# Edits to an antibody Fv against a bacterial DUF2188 domain-containing protein

The target is a bacterial DUF2188 domain-containing protein: MPKRVTYDVQRAKEQGGWDVVKERGSTVSHHNTKEPAIESAVRRAKQESLGEVRIKGLDGKIQDERTYGKDPYPPKG

The starting Fv, with VH and VL each numbered sequentially, is: VH: QVHLVQSGAEVKKPGASVKVSCKASGYTLSLGNMHWVRQAPGQRLEWMGWIGGYFGSTRYSQKFQDRVTITRDTSASTAYMELSSLRSEDTAVYYCALNRDYTDSSGLNIWGQGTMVTVSS VL: DIVMTQSPDSLAVSLGERATINCKSSQNLFDSNNGKDYLAWYQQKPGQPPKLLFYWASTRASGVPDRFSGSGSGTDFTLTISSLQAEDVAVYYCHQYQYTPETFGGGTKVEIK

This is the structural model for those sequences.
Amino acid sequence: MPKRVTYDVQRAKEQGGWDVVKERGSTVSHHNTKEPAIESAVRRAKQESLGEVRIKGLDGKIQDERTYGKDPYPPKG
Amino acid sequence: QVHLVQSGAEVKKPGASVKVSCKASGYTLSLGNMHWVRQAPGQRLEWMGWIGGYFGSTRYSQKFQDRVTITRDTSASTAYMELSSLRSEDTAVYYCALNRDYTDSSGLNIWGQGTMVTVSS
Amino acid sequence: DIVMTQSPDSLAVSLGERATINCKSSQNLFDSNNGKDYLAWYQQKPGQPPKLLFYWASTRASGVPDRFSGSGSGTDFTLTISSLQAEDVAVYYCHQYQYTPETFGGGTKVEIK
């Protein structure tokens, strides 16, 4: 089973703006606004065998999430 | 300025369903999440769940998970909460609420006006 | 589920005097990753939605008068009104939003003595 790779979209507290942060890793992109950060995270997650995007609010709480996977038996419908 | 405007009061019979709408203005719904909280007369606030605006993912309180469906239409800037198999104890004011995502803040700082749902025989 | 216990259930305070409301959480609300307690306070008047007063236990929401203060950490939290005004008559609720389901305290009704 492929290991899940998670990309967090979160507030960049020191710089302002929004970071895309790889799980337990470094910032992989920085954006002035939230929507471009989400789009970057989605693009990166889709390139993974099993990728996840978590969207966090300004307070660090998860507001939304989606998983992208190359599942040989994808979920029905 | 951010506003949440909810649909009007409803009277329902036991066993029916209700769907409450919450329209956001001055706020980009796709960039945050919308919470639903209810309050029975004289009782504490009770969190029901939230929906993410961008992907539409949901989190529900286990108490309501079998009966509640939260949805949204981002093009209409509107969220919906549907509660099925209504009982008299579901009589409450239903609120939508959010944290405005454009400031360094937390907590539910924007609330709809509330929708009274009365369930009676 | 996290139980939020408020005390007292109601209190009557003379105008200009101090009102103190306590909230105890059945679990620690401190998030070590963010360094914050995920505890909020709301004021609610009859026929109105709740109004946020504090978040992260002690951070004042916009437009909240200086006479209000929030304090505490972990499991024990306090909302204080240093000099009660007539417009402060309301029910006050604490709210934990660290864990799902989010839960509220039972409320404390503040009245003028």

All structures and effects on binding described here are computed predictions, not measurements.

1. Predicted affinity following VH F55Y and VH G107W turns out far lower. In the parent, the best design so far, VH F55 lies against target V42, V53, I55 and D64 to R66, with backbone hydrogen bonds to D64 and R66. VH G107 only grazes target D59. The mutant cannot be placed reliably on the target. A hydroxyl may suit the largely nonpolar patch poorly, or the tryptophan may lack room, but the effects cannot be separated.

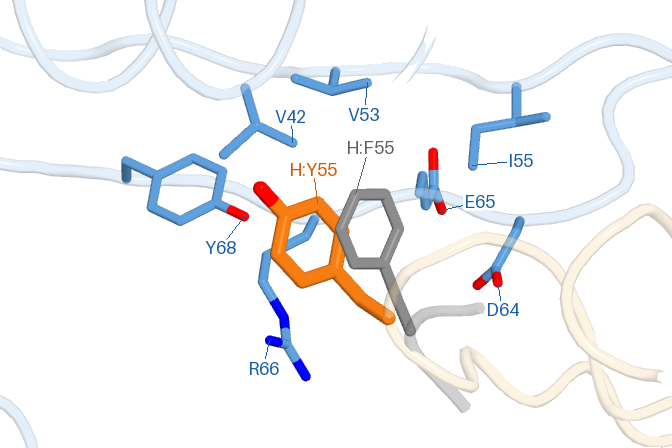
VH F55Y near target V42, V53, I55 and R66, with the old side chain gray, the new one orange and target residues blue. Throughout, dashed lines are the polar contacts of just the one model drawn; a bond that most other predictions lack is treated as absent in the text.

2. Summed up briefly, the prediction for VL Y97S is much worse. The parent's VL Y97 hydrogen-bonds to target K61 through its backbone, and the mutant yields no dependable model of the complex. Serine could make the same backbone bond, so this contact does not explain the loss.

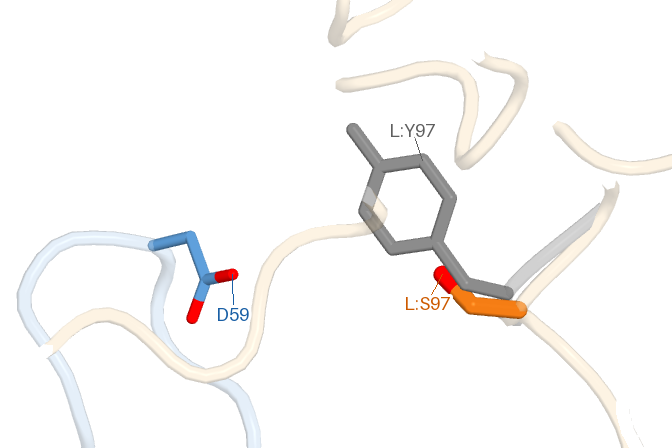
VL Y97S, overlaid on the parent's pose, beside target D59.

3. Versus the parent, the mutant carrying VH N33D and VH F55M is predicted to be by far the weaker binder. VH N33 originally rests against target Q63 and VH F55 covers the patch around target I55, but the mutant's placement is uncertain. Aspartate brings a negative charge toward an acidic strand, and methionine gives up a flat aromatic face. Either could be responsible.

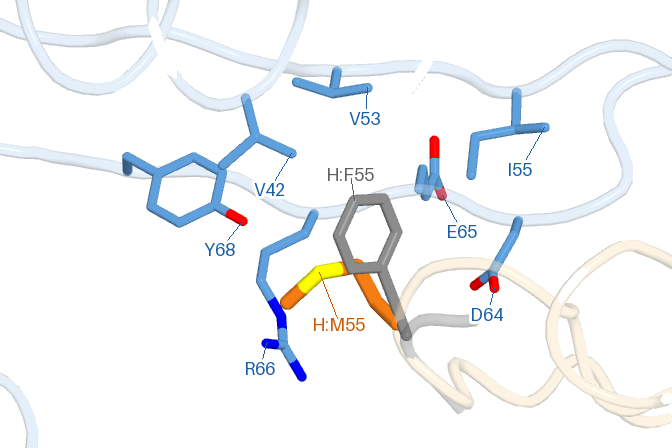
VH F55M, overlaid on the parent's pose, among target V42, V53, I55 and D64 to R66.

4. Modelled affinity after VH L31Q and VH G53Q comes out far lower. VH L31 contacts target E35 and makes a backbone hydrogen bond to target K34, whereas Q31 holds no lasting contact. VH Q53 keeps the backbone bond to target D64, and VH Y54 gains a hydrogen bond to K34 and packing against K34 and D64. The flexible, polar glutamines may unsettle the loops, though the contacts do not account for so large a drop.

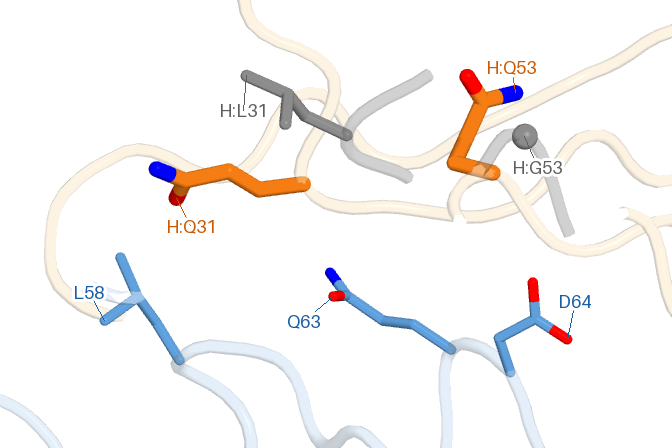
VH L31Q and G53Q near target L58, Q63 and D64, with the parent overlaid on the mutant's pose.

5. In short, VH Y54S is computed to be much worse. VH Y54 sits against target I38, on a helix, and I55, on a strand, while its backbone bonds to target D64. With serine, no trustworthy pose emerges. Its short polar side chain probably cannot cover the isoleucines as the ring does.

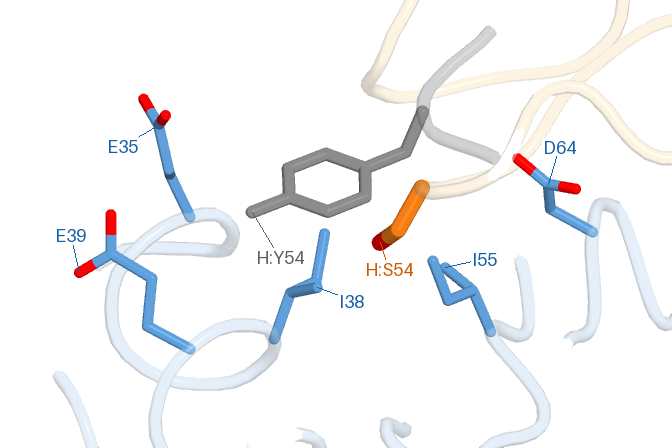
VH Y54S, overlaid on the parent's pose, near target I38, I55 and D64.

6. Against the parent, VH Y54L is expected to bind much more weakly. The tyrosine's contacts with target I38, I55 and D64 again give way to an unresolved binding mode. Since leucine is nonpolar, hydrophobicity alone seems insufficient here, and the reach, flat shape or hydroxyl of tyrosine may matter.

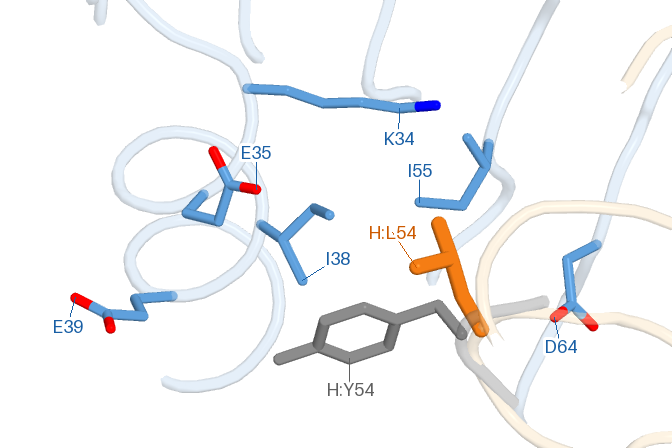
VH Y54L with target K34, E35, I38, E39, I55 and D64.

7. Predicted affinity following VL D31Y and VL Y38L turns out higher. VL D31 has no stable contact, whereas Y31 lies against target G60 and K61 and hydrogen-bonds to the G60 backbone. VL L38 keeps the old tyrosine's contact with K61 but loses its bond to the backbone of target D59, and VL N34 gains packing against D59. A ring suits the exposed backbone of a glycine and the aliphatic stem of a lysine, which may explain the gain, although neither edit is tested alone. Both are carried forward.

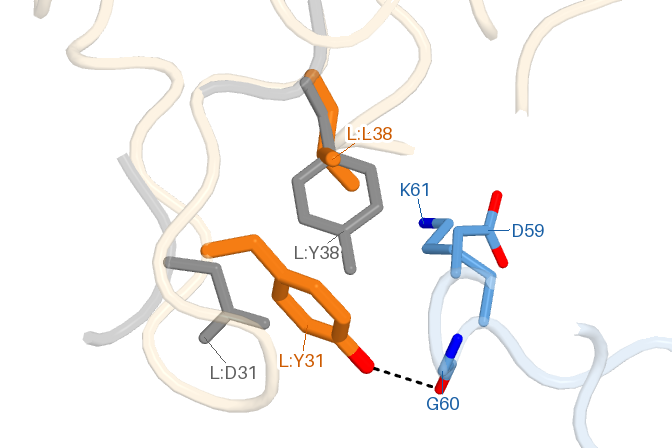
VL D31Y and Y38L beside target D59, G60 and K61.

8. The computed verdict on VH G32K with VH Y54M is much worse. In the parent, VH G32 only brushes target Q63 and VH Y54 covers target I38 and I55. The mutant has no well-defined placement. Loss of the ring fits the results of mutants 5 and 6, but a long, charged lysine in place of glycine could also disturb CDR-H1.

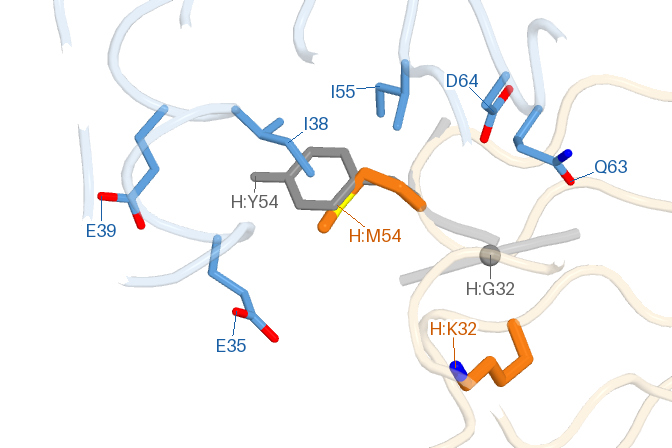
VH G32K and Y54M near target I38, I55, Q63 and D64.

9. Versus the parent, VH D104G is predicted to be about an equally good binder. VH D104 forms a salt bridge with target R11 in the starting design, but in this parent it merely skims target L58, as does the glycine. VH D101 picks up a contact with target G57. The carboxylate apparently contributes little in this setting, and the edit is not kept.

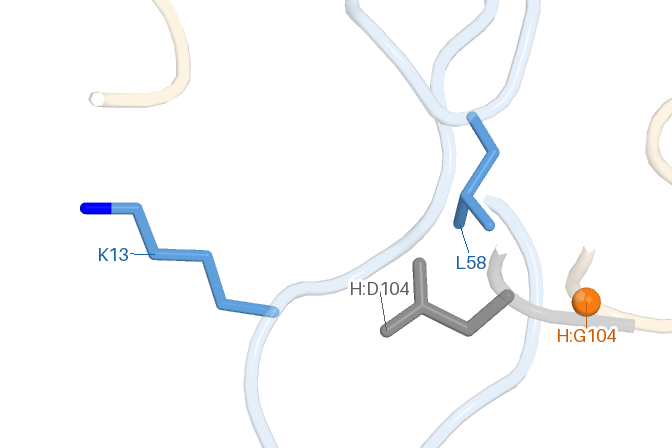
VH D104G near target K13 and L58.

10. Computed affinity after VH F55L and VH S106T ends up far lower. The parent has VH F55 on target V42, V53 and I55, and VH S106 hydrogen-bonded to target D59. No reliable complex is obtained for the mutant. Leucine may cover the nonpolar patch less fully, or the added methyl of threonine may hinder the bond to D59.

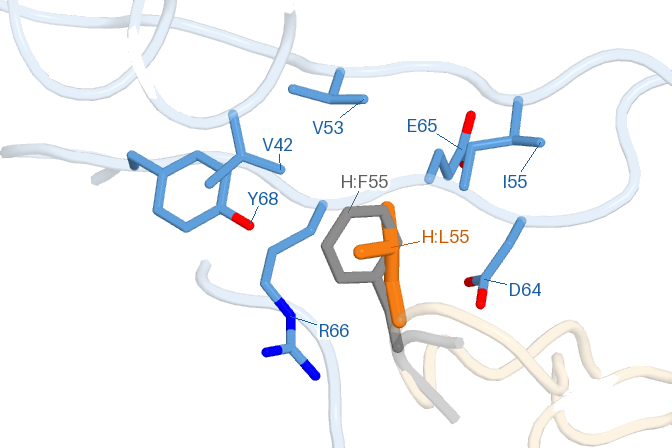
VH F55L among target V42, V53, I55, R66 and Y68.

11. In a word, the prediction for VH G53L is better. Like the glycine, VH L53 bonds to target D64 through its backbone, and its side chain adds no clear target contact. VH Y54 gains packing against target E35, while VH L31 loses its backbone bond and packing with target K34. The benefit is probably indirect, perhaps a steadier CDR-H2. Glutamine at this position accompanies a large loss in mutant 4, but that mutant also changes VH L31. The leucine is carried forward.

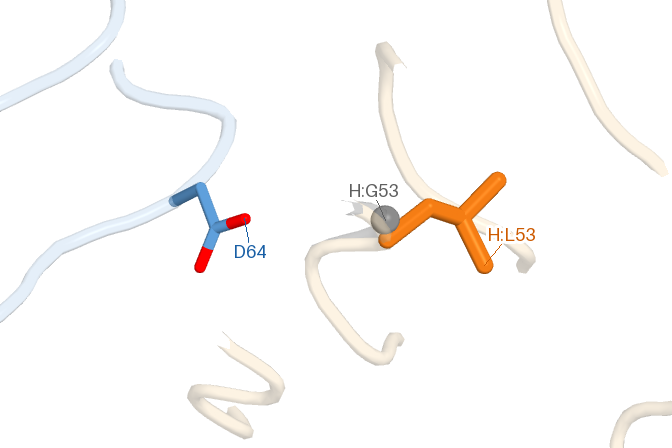
VH G53L beside target D64.

12. Compared with the new parent, VH D104G is expected to bind about equally well. Aspartate and glycine each make only glancing contact with target L58, so there again seems to be little interaction to lose. The parent retains the aspartate.

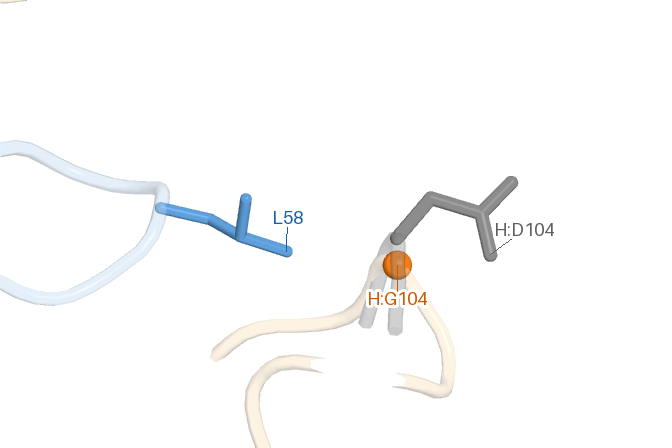
VH D104G beside target L58.

13. Modelled affinity following VH N33I turns out lower. Isoleucine still rests against target Q63 but cannot make the asparagine's hydrogen bond to the Q63 backbone. VH W50 loses its packing with target D64, VH L53 its backbone bond to D64, and VH Y54 its contact with target E35. A new hydrogen bond from VL Q98 to target K61 apparently does not compensate. The small amide probably helps seat the neighbouring CDR-H2 on the target strand, and it stays.

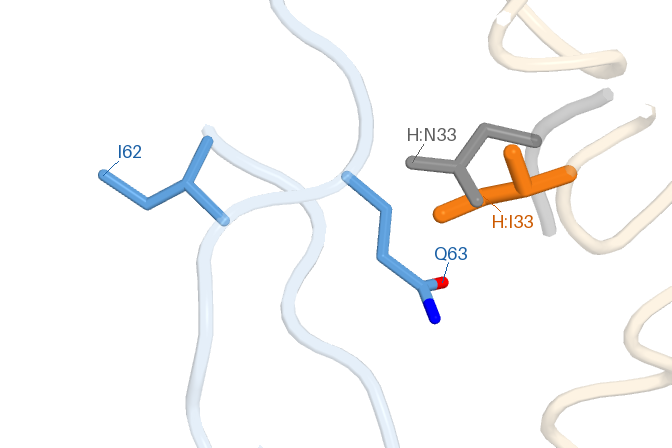
VH N33I next to target I62 and Q63.

14. Put in one word, the modelled result of VL N34S with VL Y97S is better. VL S34 preserves the asparagine's packing against target D59 and its bond to the D59 backbone, and adds a bond from its own backbone to target K13. VL position 97 makes only marginal contact with target D59 and K61, before and after. The salt bridge between VH D104 and target R11 returns, and VL Q98 gains a hydrogen bond to K61. The smaller residue at VL 34 may let the loops settle more closely. Y97S alone is very damaging in mutant 2, so its effect seems to depend on the surrounding sequence, and its share here is unknown. Both edits are kept.

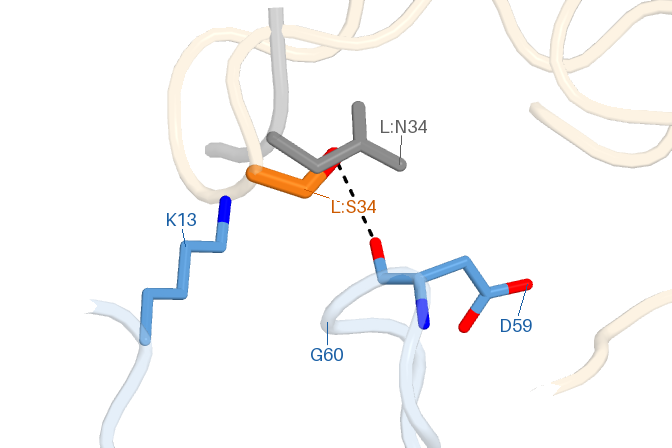
VL N34S with target K13, D59 and G60.

15. Versus the parent, VH G52S is predicted to be a much weaker binder. VH G52 scarcely meets target Q63 and D64, whereas serine bonds to the Q63 backbone and presses against D64. However, VH L53 and Y54 lose their backbone bonds to D64, and VH S57 shifts its packing from target E65 to D64. VH D101 gains contact with target G57 but comes close to the like charge of target D59. Even a small side chain seems to push CDR-H2 out of alignment with the strand.

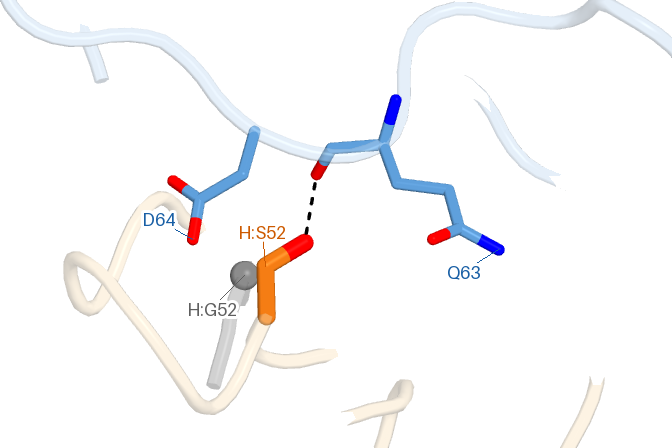
VH G52S beside target Q63 and D64.

16. Predicted affinity after VH G52D comes out far lower. The glycine lies at the edge of contact with target Q63 and D64, and with aspartate the complex cannot be modelled with confidence. Crowding would fit both this result and that for serine, and repulsion from target D64 and E65 may add to it. The parent is unchanged.

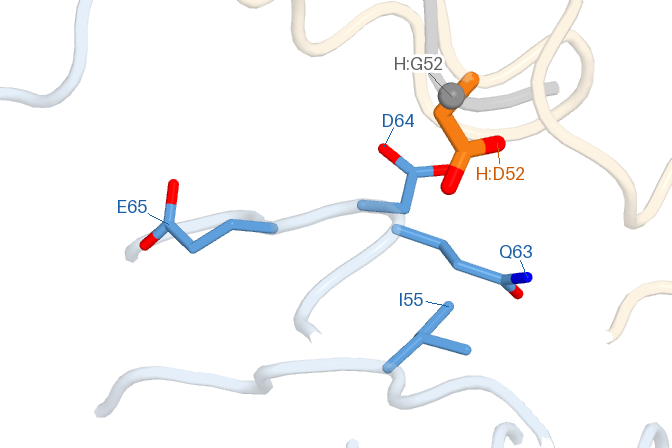
VH G52D, overlaid on the parent's pose, near target I55, Q63, D64 and E65.

The best design overall is mutant 14, which carries VH G53L and VL D31Y, N34S, Y38L and Y97S. It is predicted to bind far better than the starting Fv, and its interface is modelled with confidence.

Its sequence is: VH: QVHLVQSGAEVKKPGASVKVSCKASGYTLSLGNMHWVRQAPGQRLEWMGWIGLYFGSTRYSQKFQDRVTITRDTSASTAYMELSSLRSEDTAVYYCALNRDYTDSSGLNIWGQGTMVTVSS VL: DIVMTQSPDSLAVSLGERATINCKSSQNLFYSNSGKDLLAWYQQKPGQPPKLLFYWASTRASGVPDRFSGSGSGTDFTLTISSLQAEDVAVYYCHQSQYTPETFGGGTKVEIK

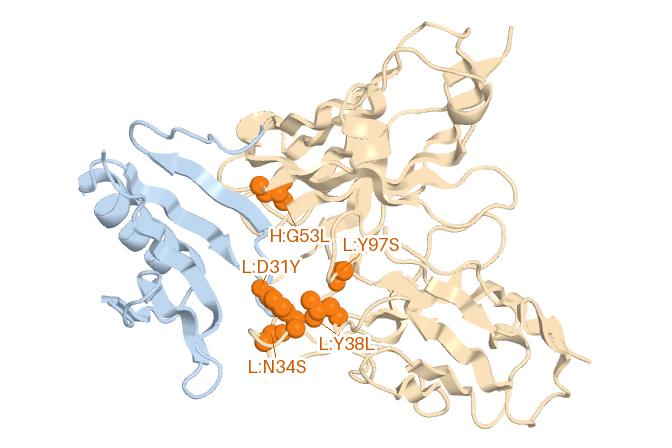
The whole final complex, with the target pale blue, the binder pale orange and side chains that differ from the start as orange spheres.

The predictions favor a binder whose CDR-H2 runs along the target strand from Q63 to R66, with backbone hydrogen bonds from VH L53, Y54, F55 and S57 and flanking contacts from VH N33 and W50. They favor glycine at VH 52, leucine over glycine at VH 53, and asparagine over isoleucine at VH 33. The nonpolar surface formed by target I38, V42, V53 and I55 is best served by tyrosine at VH 54 and phenylalanine at VH 55. The evidence is firmer for Y54, because F55 is only ever replaced alongside another edit.

At the target loop from L58 to K61, the favored combination is an aromatic ring at VL 31, a small polar residue at VL 34 and leucine at VL 38, supported by VL W56 and Q98. These preferences come from paired edits. VH D101 and D104 form salt bridges with target K34 and R11, respectively, although removing the D104 side chain makes little difference in parents that lack its bridge.

The predictions argue against adding a side chain at VH 52, giving up the rings at VH 54 and 55, and probably placing negative charge near target D64 and E65. They also disfavor new side-chain contacts that come at the expense of the backbone hydrogen bonds to target D64.